Engineer: What stands out at this binding site?

Analyst: A lone aspartate, an acid in a loop beside a helical patch made mostly of small and greasy residues. The target is the TnpV protein from Christensenella, and the sequence here may be only one domain of it.

Target sequence: MIELNYLEEADGTMKPLLEVKETILPLTKYGLMRKKFLKEQMSAVYLSLQVTDSLYEHCREVETRAQDMKERVKKDLRALSKPPETEDFMEMVAYQNGIDHQAEEMVLKEIVYSKEIPTITMKKE

Engineer: And here is the 83-residue minibinder we start from.

Starting design: SSRMTRRLARAMRAFAARQQGEVLPAPRLDPNSPDDQIVIALFSQFVVKYRRMSPARRARVRRILAEHAAEQGEGAYDEYDDQ

Analyst: That aspartate is the target's D53, and the binder's R57 forms a salt bridge with it. The target's helical surface runs through A44, V45, L47, S48 and V51, and a loop from I117 to E125 lies alongside. Three binder helices cover this. Helix 1 brings M4, T5, L8 and M12, helix 2 brings L42, Q45, F46, V48 and K49, and helix 3 brings R57, V61, I64, L65 and H68. Both the structures and the verdicts on binding are computed, by a model that scores predicted interfaces; none of this is measured.

Engineer: Start with L42 on helix 2, which touches the target's A44, V45, S48 and I117. Can you tell me whether L42→V improves or worsens binding to the target?

Analyst: It is predicted to worsen it, by a wide margin. The model no longer places this interface with confidence, so V42's contacts can't be read. Valine is just as greasy but shorter, so it probably fills the pocket less well. L42 stays.

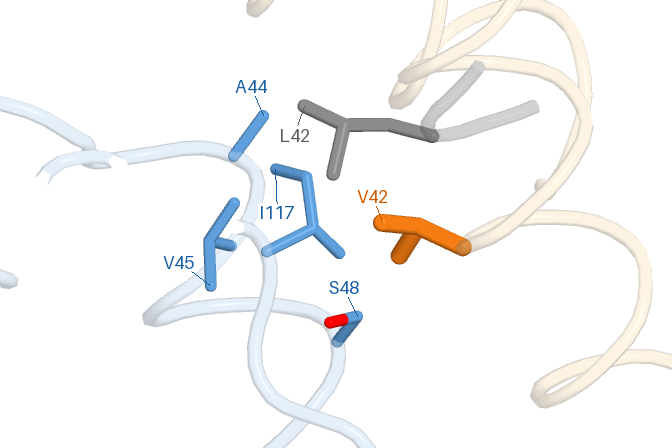
Close-up of L42→V with the target's A44, V45, S48 and I117; the old side chain is gray, the new one orange and the target's residues blue. The close-ups each come from a single predicted structure, whose polar contacts are dashed; the discussion ignores those that don't recur across predictions.

Engineer: Characterise the binding outcome of L42→I, which keeps the size and moves the branch.

Analyst: Impaired binding, by prediction. I42 still touches A44 and V45 but loses S48 and I117. The side chain is as greasy as before, so its shape seems to matter here, not only its oiliness. The working design is unchanged.

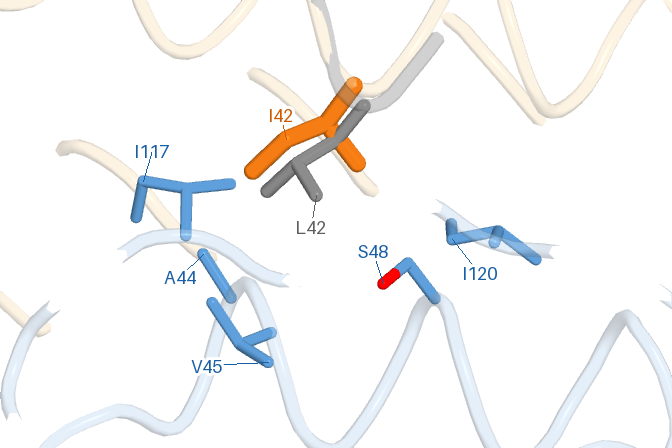
Close-up of L42→I with the target's A44, V45, S48, I117 and I120.

Engineer: S2 sits at the start of helix 1 with no steady contact. Could you please describe how the S2→N mutant fares against the target compared with the working design?

Analyst: It is expected to fare about equally. N2 reaches the target's S43 only in passing. A polar side chain at the rim probably trades water for a weak contact and gains little. S2 stays.

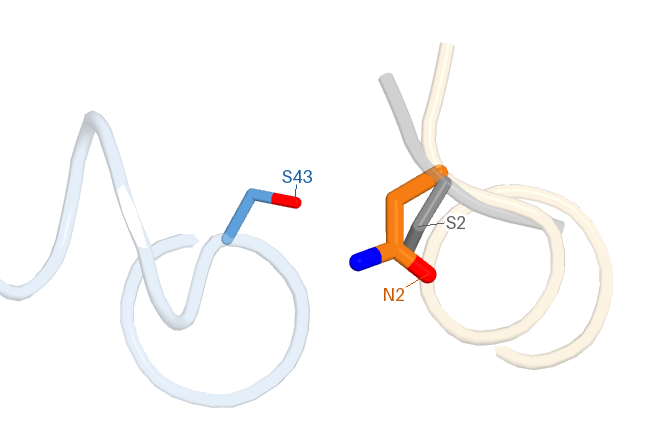
Close-up of S2→N with the target's S43.

Engineer: F46, on helix 2, lies against the target's V51. Can you tell me whether F46→Q improves or worsens binding to the target?

Analyst: The prediction is that it worsens it, and badly. The interface is no longer modelled with confidence, so there are no dependable contacts to compare. Glutamine puts a polar group where a greasy ring had met a valine, which is a likely reason. F46 is kept.

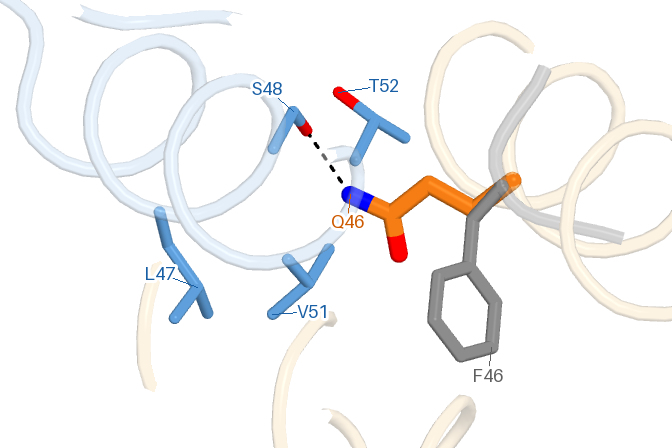
Close-up of F46→Q with the target's L47, S48, V51 and T52.

Engineer: M12 on helix 1 touches L47 and V51. Characterise the binding outcome of M12→F.

Analyst: Unchanged binding, as modelled. F12 keeps L47 and V51 and adds S48, while the binder's R57 gains a salt bridge with the target's E125. Those extra contacts bring no predicted benefit, and they don't explain why. One large greasy side chain seems to serve as well as another here. M12 stays.

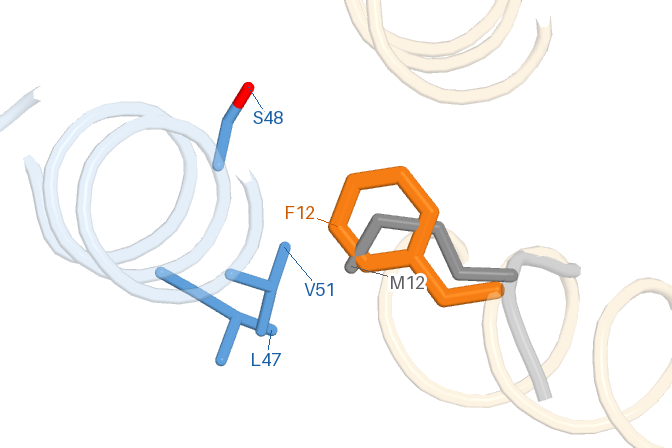
Close-up of M12→F with the target's L47, S48 and V51.

Engineer: Back to F46, this time with a larger ring. Could you please describe how the F46→W mutant fares against the target compared with the working design?

Analyst: It is predicted to fare worse. W46 still lies against V51, but the binder's H68, over on helix 3, loses its contact with L47. Tryptophan is greasy enough, so its extra bulk is the likelier problem. F46 remains.

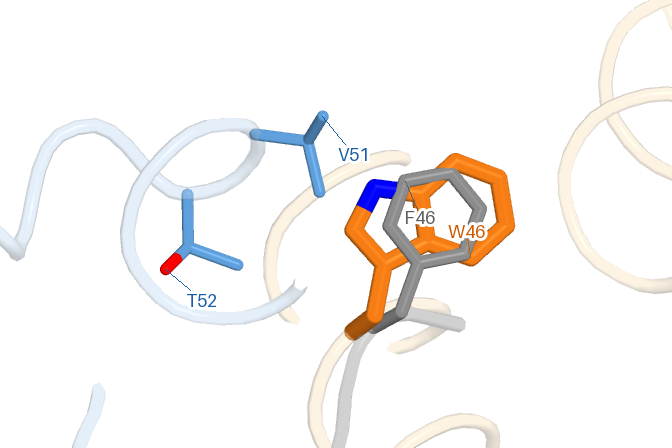
Close-up of F46→W with the target's V51 and T52.

Engineer: Now the arginine that pairs with D53. Can you tell me whether R57→I improves or worsens binding to the target?

Analyst: Neither; the prediction is neutral. I57 has no steady contact, so both the salt bridge and the packing against D53 disappear. An exposed salt bridge often repays little more than the cost of stripping water from its charges, which may be the case here. R57 stays in the working design.

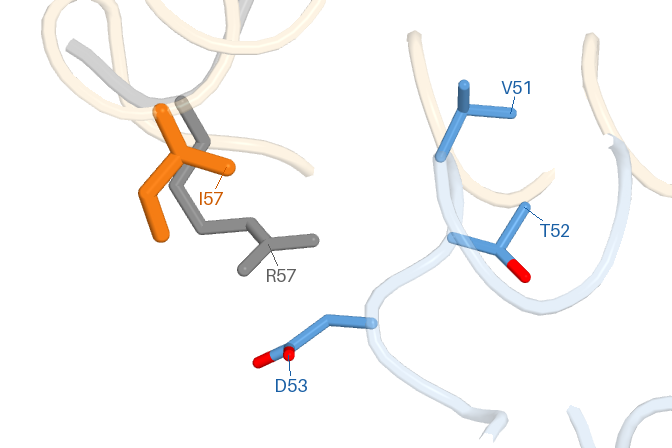
Close-up of R57→I with the target's V51, T52 and D53.

Engineer: S1, in the loop before helix 1, only grazes S43. Characterise the binding outcome of S1→D.

Analyst: Binding is predicted to be unchanged. D1 now touches the target's M42, and its side chain hydrogen-bonds to the backbone of S43. On a flexible, watery chain end, such a bond may add little. S1 is retained.

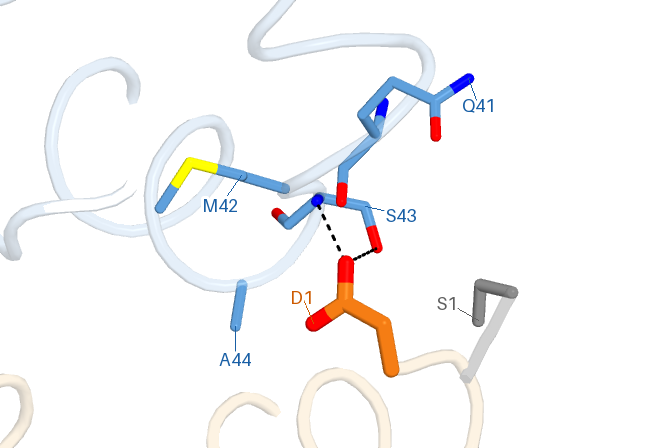
Close-up of S1→D, the old binder laid onto the new pose, with the target's Q41, M42, S43 and A44.

Engineer: L42 again, with an aromatic ring carrying a hydroxyl. Could you please describe how the L42→Y mutant fares against the target compared with the working design?

Analyst: Much worse, according to the model. Y42 keeps V45, S48 and I117 but loses A44. Tyrosine is bulkier than leucine and carries a polar group, and either could count against it in this greasy spot. L42 stays.

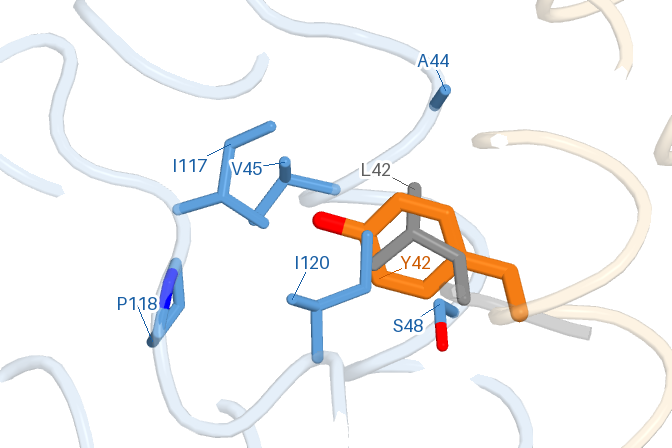
Close-up of L42→Y with the target's A44, V45, S48, I117, P118 and I120.

Engineer: Can you tell me whether S1→Q improves or worsens binding to the target?

Analyst: Neither, by prediction; it looks neutral. Q1 touches the target's Q41 and its side chain hydrogen-bonds to the backbone of S43, while the binder's T5 picks up L47. As with aspartate, the new polar contact at this chain end appears to be worth little. S1 is unchanged.

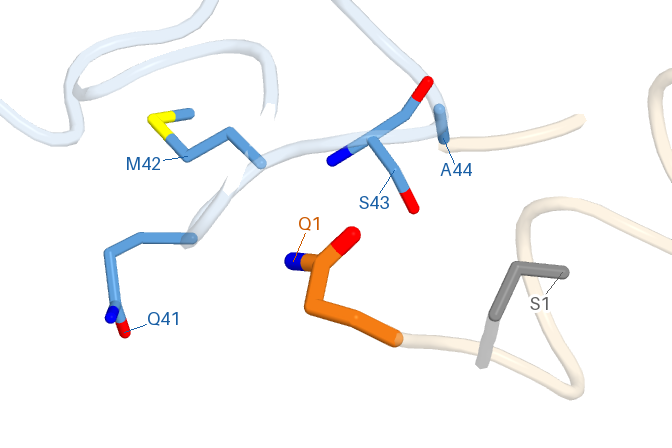
Close-up of S1→Q, the old binder laid onto the new pose, with the target's Q41, M42, S43 and A44.

Engineer: Characterise the binding outcome of S2→M, a long greasy side chain in place of a small polar one.

Analyst: Unchanged binding is what the model expects. M2 finds no steady partner on the target. Elsewhere, R57 no longer packs against D53 and H68 no longer reaches L47, yet the verdict hardly moves. The position probably lies too far out for a greasy group to help. S2 stays.

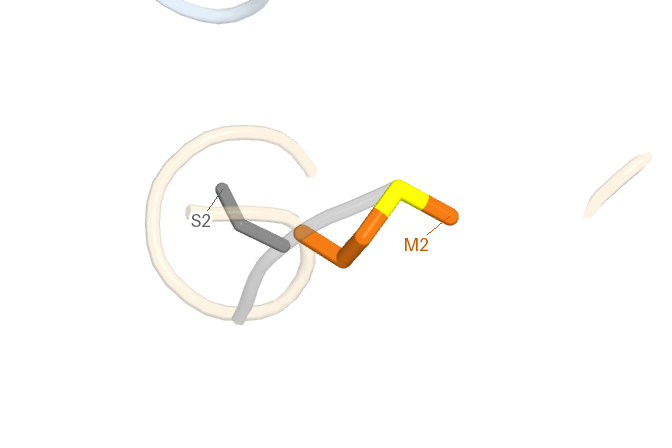
Close-up of S2→M, the old binder laid onto the new pose; no target residue is close enough to be drawn.

Engineer: T5 on helix 1 touches S43 and A44, and its side chain hydrogen-bonds to S43 and to the backbone of A44. Could you please describe how the T5→P mutant fares against the target compared with the working design?

Analyst: It is predicted to fare worse. P5 still rests against S43 and A44, but both hydrogen bonds are gone. Proline's side chain has no polar group to replace them, which probably accounts for the loss. T5 is kept.

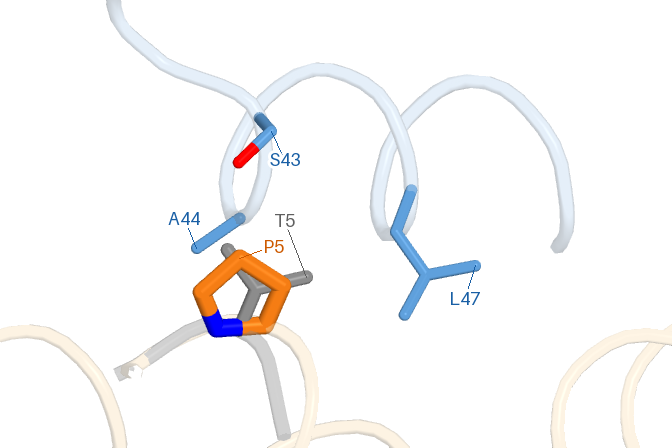
Close-up of T5→P with the target's S43, A44 and L47.

Engineer: Can you tell me whether L42→N improves or worsens binding to the target?

Analyst: It worsens it greatly, on the prediction. The model gives no interface it trusts, so N42's contacts stay unknown. Asparagine is polar, a poor match for A44, V45 and I117. L42 stays.

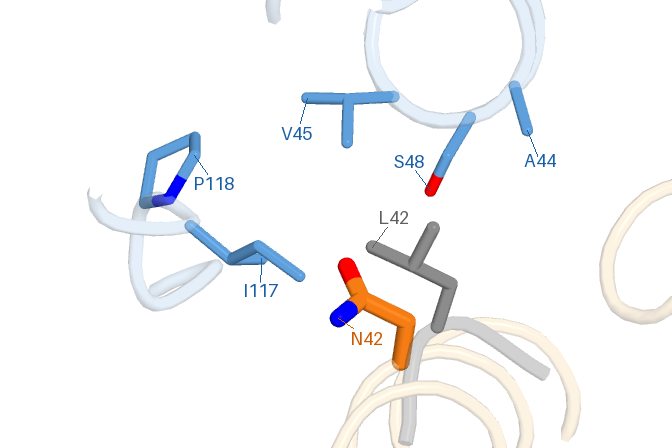
Close-up of L42→N with the target's A44, V45, S48, I117 and P118.

Engineer: Characterise the binding outcome of T5→E, which keeps a polar group but adds length and charge.

Analyst: Impaired binding, again by prediction. E5 hydrogen-bonds to the backbones of S43 and A44, but loses threonine's bond to the S43 side chain. The whole pose shifts: M4 and L8 now touch V45, Q45 hydrogen-bonds to the target's S54, and contacts from M4 and L42 to A44 and from M12 to V51 are lost. The longer, charged side chain probably fits less neatly than compact threonine. T5 remains.

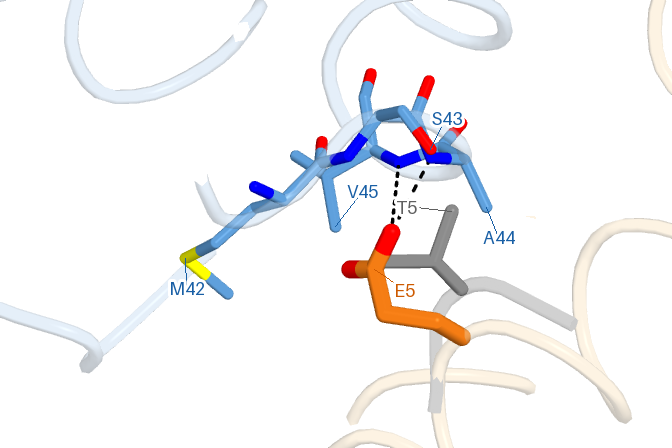
Close-up of T5→E, the old binder laid onto the new pose, with the target's M42, S43, A44 and V45.

Engineer: I64 on helix 3 sits against V51. Could you please describe how the I64→M mutant fares against the target compared with the working design?

Analyst: The model has it faring worse. M64 holds V51 and adds L47, but the pose moves. L8 gains V45, L65 gains L47 and H68 gains a hydrogen bond to S43, whereas M4 loses A44 and T5 loses its bond and packing with S43. Methionine is longer and more flexible, so it may not settle as well as isoleucine. I64 stays.

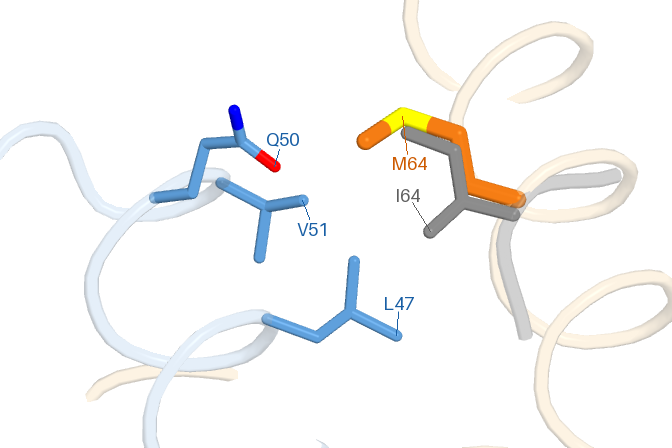
Close-up of I64→M, the old binder laid onto the new pose, with the target's L47, Q50 and V51.

Engineer: Can you tell me whether S1→L improves or worsens binding to the target?

Analyst: Predicted neutral, so neither. L1 only brushes S43, just as serine did. With so little of the target within reach, a greasy side chain has almost nothing to cover. S1 stays.

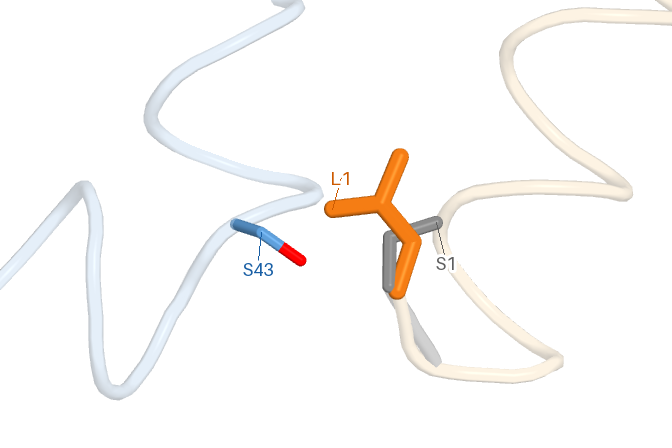
Close-up of S1→L with the target's S43.

Engineer: K49, near the end of helix 2, lies against the target's T52. Characterise the binding outcome of K49→A.

Analyst: Improved binding, by prediction, so A49 enters the working design. A49 touches the target's M122 in place of T52. Nearby, the binder's R52 gains a side-chain hydrogen bond to the backbone of M122 and a backbone-to-backbone one with E125. T5 also gains L47, while H68 loses it. A small, uncharged side chain probably suits the space beside M122 better than a long, charged lysine.

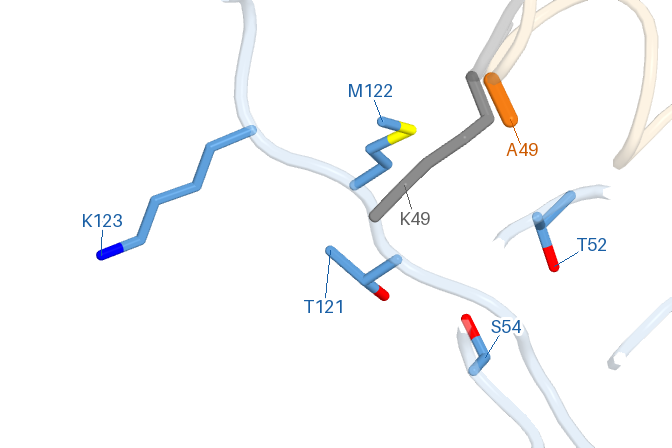
Close-up of K49→A with the target's T52, S54, T121, M122 and K123.

Engineer: With A49 in place, take V61 on helix 3, which faces V51. Could you please describe how the V61→A mutant fares against the target compared with the working design?

Analyst: It is predicted to fare better, and A61 is carried forward alongside A49. A61 still meets V51. Around it, R52 now packs against M122, R60 forms a salt bridge with D53, and I64 reaches Q50. The smaller side chain may let its neighbours sit closer to the target, though the contacts alone can't prove that.

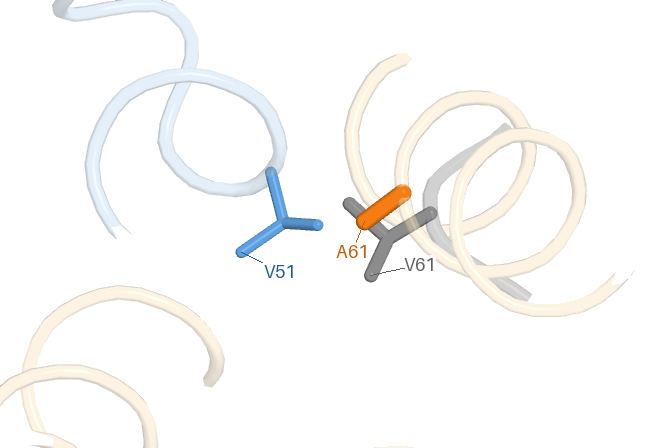
Close-up of V61→A with the target's V51.

Engineer: On that updated design, can you tell me whether L42→F improves or worsens binding to the target?

Analyst: It worsens it, the model predicts. F42 keeps V45, S48 and I117 but loses A44, as tyrosine did. R60 gains a hydrogen bond to the backbone of Q50, but Q45 loses its bond to the backbone of P118 and its contact with T119, and A49 loses T52. The ring's bulk is a likely cause, since phenylalanine has no polar group to blame. L42 stays.

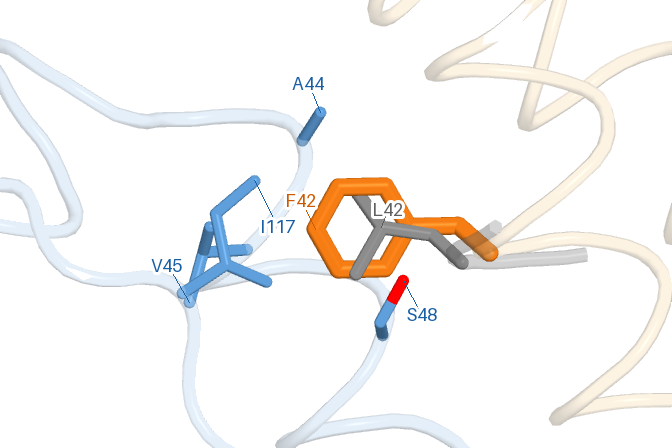
Close-up of L42→F with the target's A44, V45, S48 and I117.

Engineer: So which design is the overall best?

Analyst: The one carrying K49→A + V61→A, predicted to bind far better than the start. Each substitution was judged on its own, and each brought a predicted gain.

Final design: SSRMTRRLARAMRAFAARQQGEVLPAPRLDPNSPDDQIVIALFSQFVVAYRRMSPARRARARRILAEHAAEQGEGAYDEYDDQ

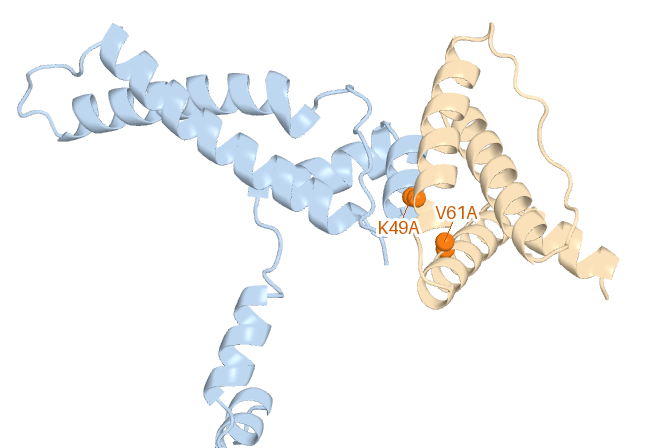
The whole final complex, target pale blue and binder pale orange, with the side chains that differ from the start, A49 and A61, as orange spheres.

Engineer: What does this target want from a binder?

Analyst: The predictions favor a greasy core with closely matched shapes. Position 42 carries the most evidence: leucine beats valine, isoleucine, phenylalanine, tyrosine and asparagine against A44, V45, S48 and I117. Position 46 wants phenylalanine against V51, since tryptophan is predicted to be worse and glutamine much worse. Position 64 favors isoleucine over methionine, while position 12 seems to accept either methionine or phenylalanine.

Engineer: And the polar and small positions?

Analyst: Position 5 favors threonine, compact and able to hydrogen-bond with S43 and A44; proline and glutamate are both predicted to cost binding. Positions 49 and 61 favor alanine over the lysine and valine they started with, though no other small residue is tried at either.

Engineer: What about the charges around D53?

Analyst: That lesson is less certain. In the final model R57 pairs with both D53 and E125, and R60 with D53. Yet losing R57 looks neutral in the starting design, and it isn't retested after the two alanines come in. Arginines there are reasonable, but not shown to be essential.

Engineer: And what should a designer avoid?

Analyst: Avoid polar side chains at 42 and 46, extra bulk at either, and long or charged replacements at 5. Don't expect much from positions 1 and 2 either: polar or greasy, every substitution there is predicted to leave binding about the same, even when it adds a hydrogen bond.